# Mutating a nanobody against a DUF2384 domain-containing protein

The starting design is a nanobody (VHH) of 125 residues, modelled with all three of its binding loops against the helices and a connecting loop of its target, a DUF2384 domain-containing protein from Cytophagales.

Target sequence: MVLEARKGVPATTAFEVAEAFQLQANELEAIYELSTKTLRNYSQEKKPLSPASSEKTLKIIALYNLGVEVFGEAAAFLRWLDKPAHGLDGEVPLKLLETTGGIDLVTEELQRIAHGDLS

Starting design: QVQLVESGGGLVQAGGSLRLACIASGRTDSIAYMAWFRQAPGKEREFVAAISWFKGSTYYGESVKGRFTISRDNAKNTVYLQMNRLKPEDTAVYFCAAQESFSRRLLYRGNPAFWGQGTQVTVSS

Residues are numbered sequentially along each chain, without an antibody numbering scheme. In the binder's CDR3, F102 nestles among target F15, A18, E19, L23 and L28 and shares a main-chain hydrogen bond with L23, while S103 hydrogen-bonds to target Q22. In CDR2, W53 and F54 lie against target R40, F54 also meets target F15, and K55 forms a salt bridge with target E19. In CDR1, Y33 hydrogen-bonds to that same glutamate, and D29 contacts target T36 and K37.

However plausible they seem, these structures and the effects on binding are all computed, with nothing measured.

## F54D/F102Y

What happens when the phenylalanine at CDR2 position 54 becomes aspartate and the one at CDR3 position 102 becomes tyrosine?

The pair is predicted to be damaging. Both original rings touch target F15. Aspartate replaces one with a small charged group, and tyrosine adds a hydroxyl to the other. The mutant cannot be placed reliably, so its contacts are unknown and neither mutation can be singled out.

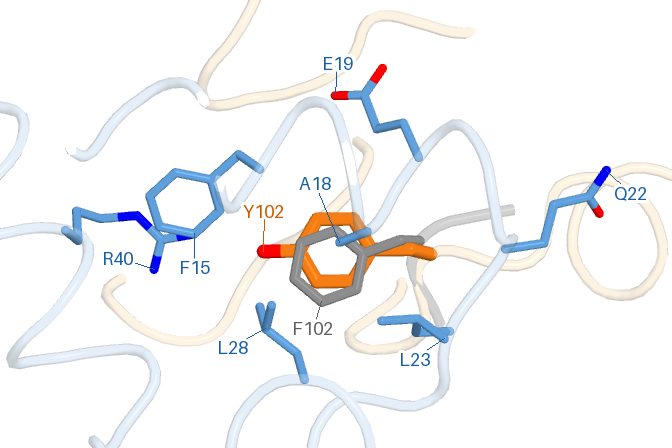
F102Y, with the old side chain in gray, the new one in orange and target residues including F15, A18, E19, L23 and L28 in blue. Only one of the repeated predictions is pictured each time, with dashes for its possible hydrogen bonds; a bond that most other predictions lack is treated as absent in the text.

## Y33R

Can arginine stand in for the tyrosine in CDR1?

Y33R is predicted to be severely damaging. The tyrosine hydrogen-bonds to target E19, and although arginine could in principle pair with a glutamate, no dependable binding arrangement emerges. The position may need the shape of the ring more than a complementary charge.

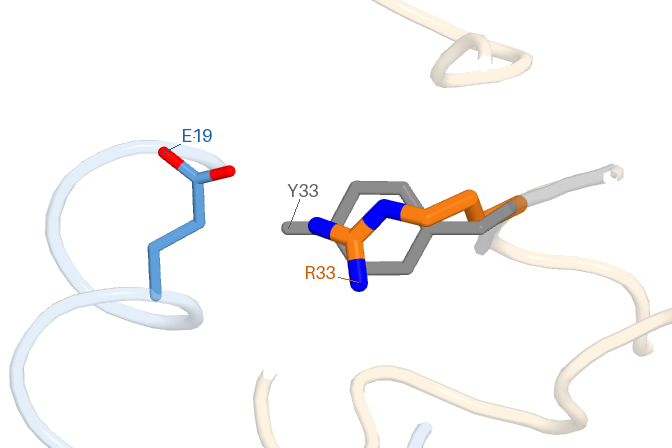
Y33R laid onto the earlier design's pose, beside target E19.

## K55T/S101E

How does the binder fare with threonine at CDR2 position 55 and glutamate at CDR3 position 101?

This combination is predicted to be damaging, and its placement is uncertain. Threonine cannot reproduce the salt bridge from K55 to target E19, while glutamate adds charge and bulk where S101 only brushes target Q22, L23 and Q24. Either could contribute.

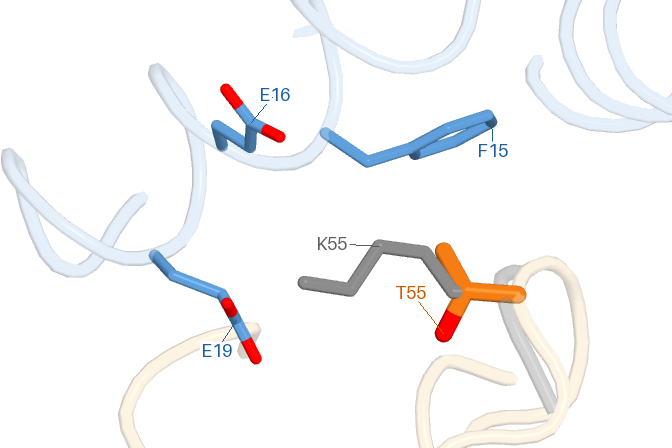
K55T superimposed on the earlier design's pose, near target F15, E16 and E19.

## T28A/F102M

What comes of pairing alanine at CDR1 position 28 with methionine at CDR3 position 102?

The change is predicted to be highly damaging, leaving no trustworthy picture of the complex. Binder T28 only grazes target R40, whereas F102 fills the largely hydrophobic patch around target F15, L23 and L28. Trading that rigid ring for a flexible chain is the likelier cause, though it is not tested alone.

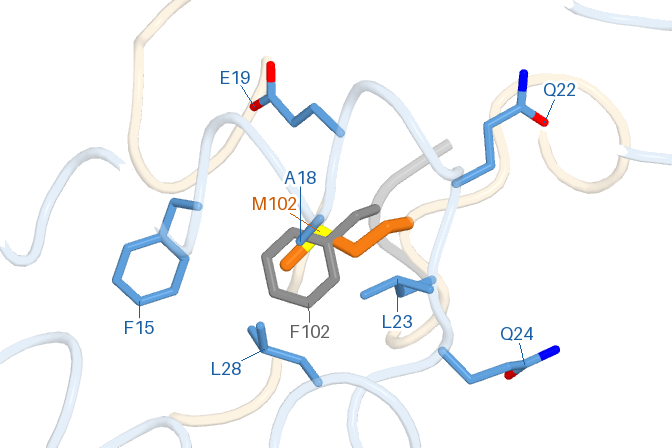
F102M among target residues including F15, A18, E19, L23 and L28.

## D29L/Y33R

What if arginine at position 33 comes with a second CDR1 mutation, leucine at 29?

Together they are predicted to be severely damaging, so the starting design remains the best design so far. Binder D29 makes a backbone hydrogen bond to target T36 and leans on target K37, but the mutant's contacts cannot be established. Y33R alone is already very costly, which leaves the leucine's own effect unclear.

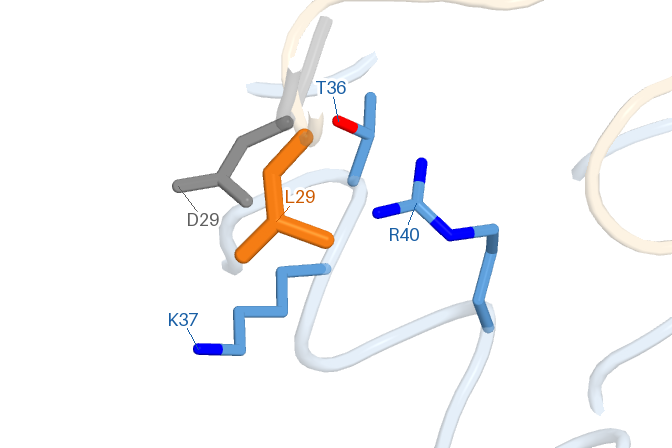
D29L laid onto the earlier design's pose, with target T36, K37 and R40.

## E100N

What does a shorter, neutral asparagine do in place of the glutamate in CDR3?

E100N is predicted to be advantageous, and it is carried forward. Binder E100 only skims target Q24 and A25, whereas N100 forms a main-chain hydrogen bond with A25. Because this bond joins the two backbones, the side chain probably helps indirectly, perhaps by letting CDR3 settle closer.

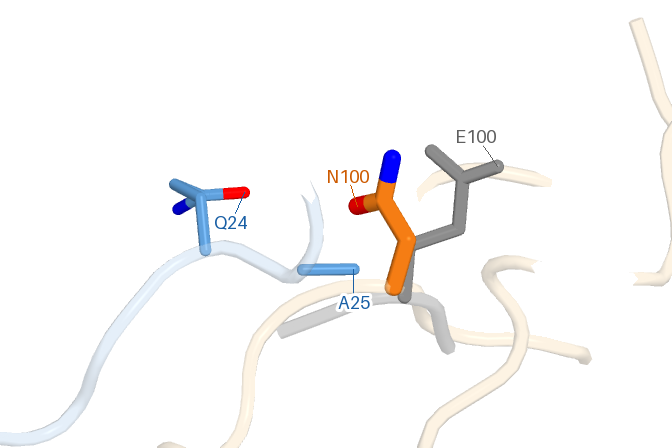
E100N beside target Q24 and A25.

## F102Y

With N100 in place, how does tyrosine at binder position 102 do on its own?

Here it is predicted to be damaging. F102 now touches target A25 as well as F15, A18, E19, L23 and L28, while the tyrosine version finds no reliable position. In this version of CDR3, the added hydroxyl may be hard to accommodate among mostly nonpolar neighbours.

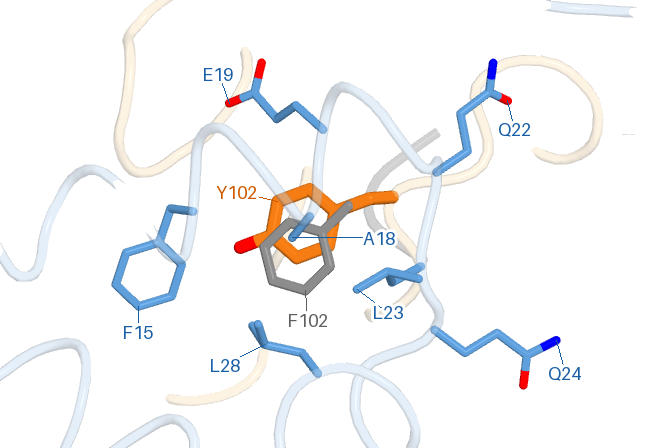
F102Y with target residues including F15, A18, E19, L23 and L28.

## Q99S/F102Y/R105V

And if that tyrosine arrives with serine at 99 and valine at 105, both also in CDR3?

The trio is predicted to be advantageous, and all three join the best design so far. Y102 rests against target F15, A18, E19, A25 and L28 and keeps the main-chain bond to L23. Binder position 99 has no lasting contact before or after, V105 gives up the arginine's hydrogen bond to target Q22, and binder S101 gains one to target Q24. Since F102Y alone is unfavorable, one or both smaller neighbours may reshape the loop enough to seat the ring.

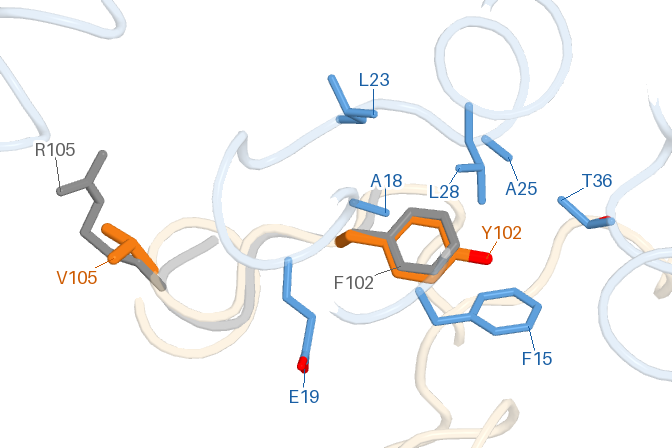
F102Y and R105V with target residues including F15, E19, L23, A25 and L28.

## S52N/F54D/K55L

How does CDR2 respond to asparagine at 52, aspartate at 54 and leucine at 55?

The set is predicted to be tolerated, with essentially no change, and is not kept. D54 stays against target F15 and forms a salt bridge with target R40. L55 exchanges the lysine's salt bridge to target E19 for contact with target F15 and E16, while binder N52 and Y59 gain hydrogen bonds to E19. Binder Y102 loses touch with target E19 and A25, so gains and losses may cancel.

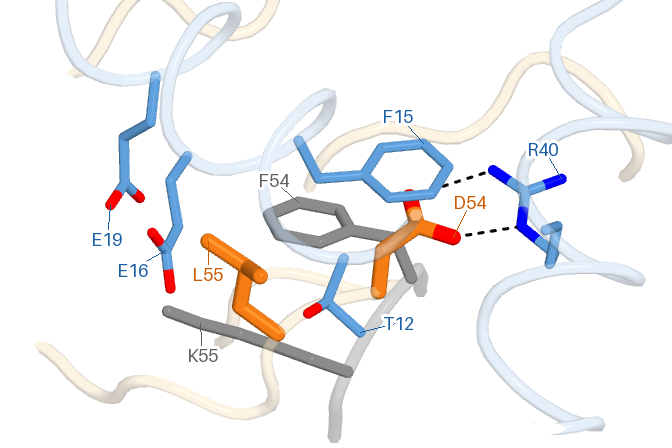
F54D and K55L with target T12, F15, E16, E19 and R40.

## F54D

What does aspartate at CDR2 position 54 do by itself?

Alone, F54D is predicted to be damaging. The ring lies against target F15 and E19, while the aspartate retains F15 and pairs with target R40. Elsewhere, binder R104 loses its salt bridge to target E19. The new charge pair apparently fails to cover the losses, which suggests that S52N, K55L or both compensate in the previous design.

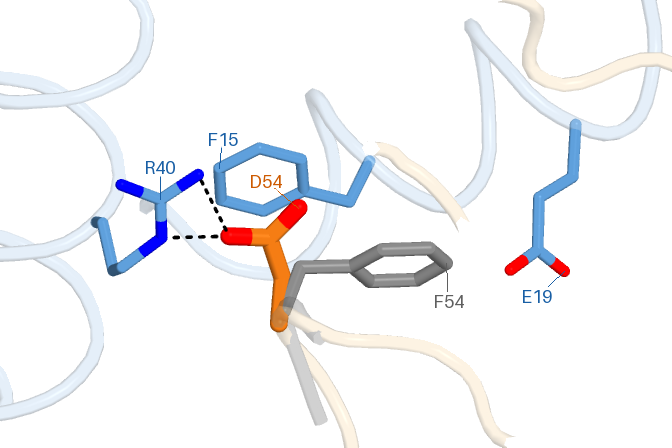
F54D with target F15, E19 and R40.

## F54W/Y102S

What follows from a larger ring at CDR2 position 54 and a small serine at CDR3 position 102?

This exchange is predicted to be strongly damaging, and the binder can no longer be positioned with confidence. Serine is too small to cover the patch that Y102 occupies around target F15 and L28. That is a plausible cause, although tryptophan could also crowd target F15 and E19.

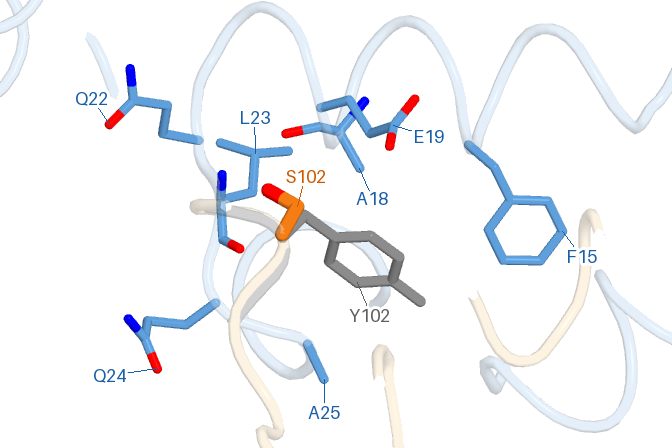
Y102S overlaid on the earlier design's pose, with target residues including F15, A18, E19, L23 and A25.

## Y108E/A113G

What is the effect of glutamate at 108 and glycine at 113, farther along CDR3?

The pair is predicted to be advantageous, and both mutations are kept. Neither position holds a steady contact with the target before or after, and binder R104 loses its salt bridge to target E19. The contacts do not explain the gain.

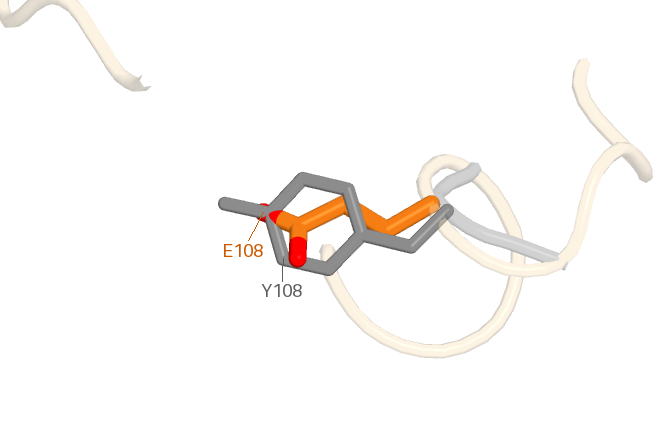
Y108E, with no target residue close enough to be drawn.

## F54N/K55L

How does leucine at CDR2 position 55 do when its neighbour at 54 is asparagine?

This pairing is predicted to be advantageous and becomes part of the best design so far. N54 keeps the ring's contact with target F15 and adds a hydrogen bond to target R40. L55 gives up the salt bridge but lies across target F15, E16 and E19.

Nearby, binder I31 gains a backbone hydrogen bond to target R40, and target E19 gains packing from binder Y33 and a hydrogen bond from binder S52, although binder Y102 loses target A25. Broad packing with neutral hydrogen bonds may suit this surface, but the credit belongs to the pair.

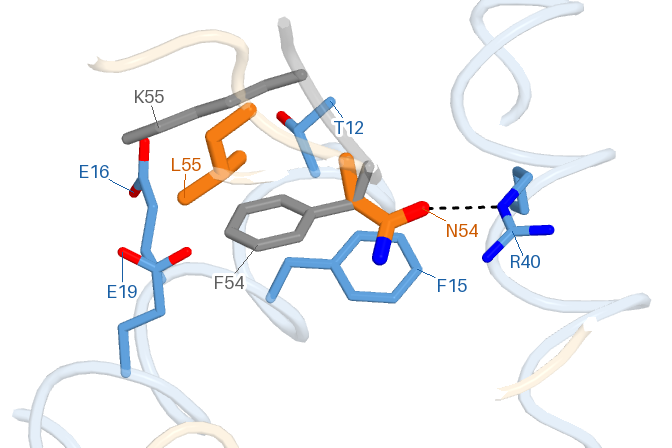
F54N and K55L with target T12, F15, E16, E19 and R40.

## S101V/Y102W

What happens when CDR3 carries valine at 101 and tryptophan at 102?

The result is predicted to be damaging. W102 keeps most of the tyrosine's contacts and reaches target Q24 and A25, but V101 merely rests against Q24 where serine hydrogen-bonds. The bonds from binder N54 to target R40 and from binder N100 to target A25 also disappear. The added bulk may push the loops out of alignment.

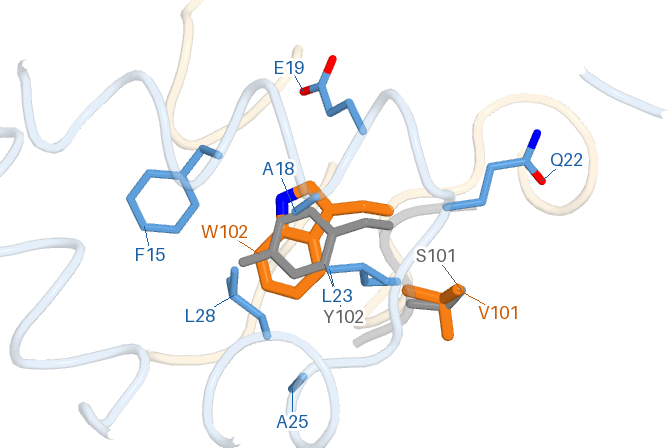
S101V and Y102W with target residues including F15, E19, L23, A25 and L28.

## D29E/N100Q/S101M

How do longer side chains fare at CDR1 position 29 and CDR3 positions 100 and 101?

Lengthening all three is predicted to be damaging. E29 still meets target K37, though its backbone hydrogen bond moves from target R40 to T36. Q100 loses the main-chain bond to target A25, and M101 touches target Q24 without the serine's hydrogen bond. The lost CDR3 bonds are a reasonable explanation, but no mutation is isolated.

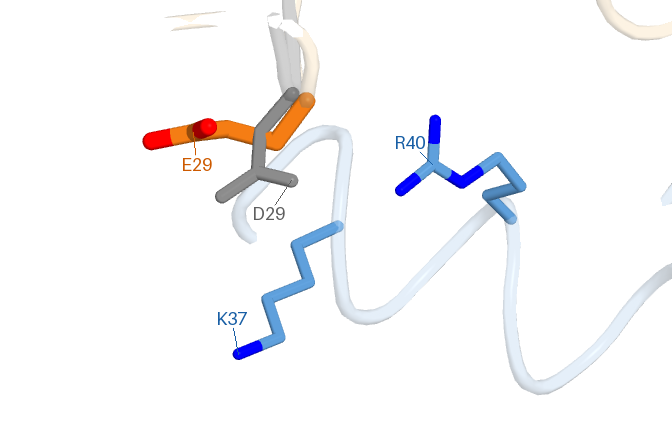
D29E beside target K37 and R40.

## L55M/S101E

What about methionine at CDR2 position 55 with glutamate at CDR3 position 101?

These mutations are predicted to be highly damaging. Of the leucine's partners, target F15, E16 and E19, methionine retains only F15. E101 touches target Q24 but makes no hydrogen bond to it. Binder I31 also loses its bond to target R40, and binder Y33 its packing against target E19, suggesting a disturbance that spreads to CDR1.

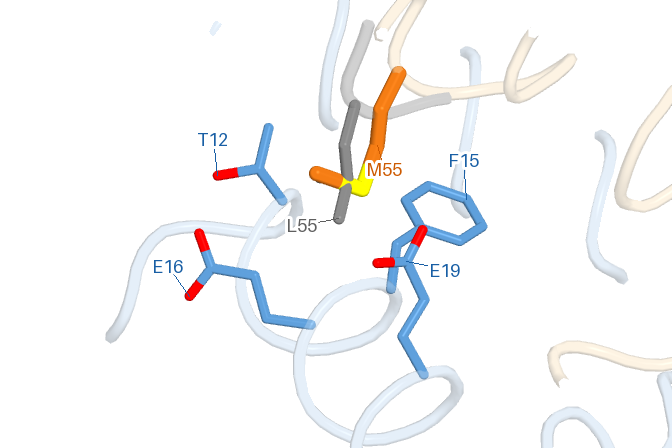
L55M with target T12, F15, E16 and E19.

## S30N

What changes when the serine at CDR1 position 30 becomes asparagine?

S30N is predicted to be tolerated, about level with the best design so far, and is not adopted. Serine makes only glancing contact with target A25, E29 and T36, whereas asparagine sits against A25 and hydrogen-bonds to T36. Binder L55 also reaches target T12, but binder N100 loses its main-chain bond to A25, which may offset the gains.

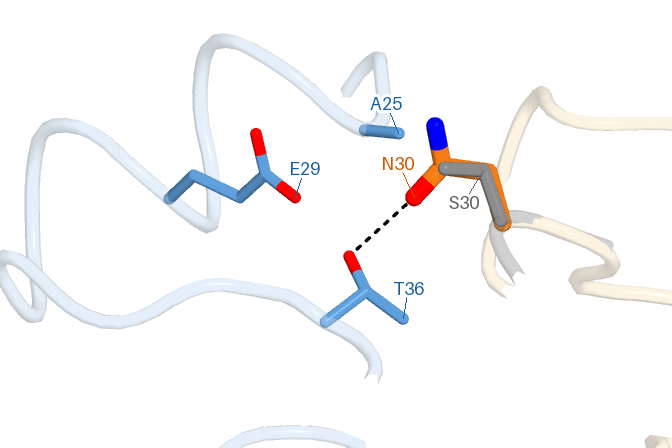
S30N with target A25, E29 and T36.

## The best design overall

The best design carries F54N/K55L/Q99S/E100N/F102Y/R105V/Y108E/A113G. Relative to the start, this set is predicted to be strongly advantageous, and its interface is modelled with confidence.

Final design: QVQLVESGGGLVQAGGSLRLACIASGRTDSIAYMAWFRQAPGKEREFVAAISWNLGSTYYGESVKGRFTISRDNAKNTVYLQMNRLKPEDTAVYFCAASNSYSRVLLERGNPGFWGQGTQVTVSS

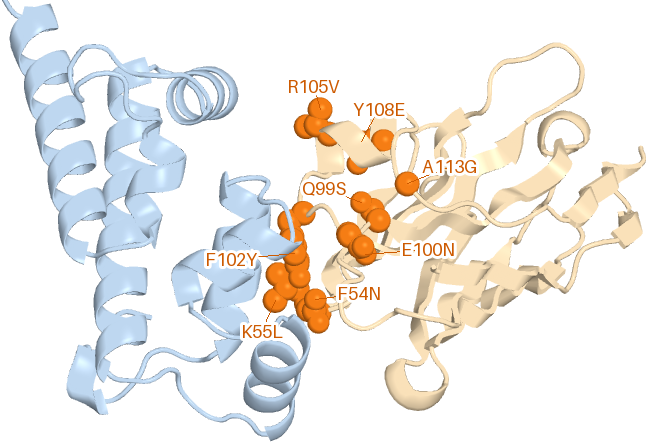
The whole final complex, with the target in pale blue, the binder in pale orange and side chains that differ from the start as orange spheres.

## What does this target want from a binder?

The predictions favor an aromatic ring at binder position 102, seated among target F15, A18, E19, L23 and L28, with its backbone bonded to L23. Phenylalanine serves, and tyrosine is favored only alongside Q99S/R105V. Around it, they favor short polar residues: N100 with its main-chain bond to target A25, and S101 and S103 hydrogen-bonding to target Q24 and Q22.

In CDR2, they favor neutral N54 reaching target R40, paired with hydrophobic L55 across target F15, E16 and E19. Binder Y33 and S52 also engage E19, while D29 and I31 hold target R40 through backbone hydrogen bonds.

They disfavor arginine at binder position 33, aspartate alone at 54, and the combinations that enlarge 101 or put methionine, serine or tryptophan at 102. An added salt bridge does not guarantee better predicted binding, and positions with no steady target contact, such as the pair 108 and 113, can still matter.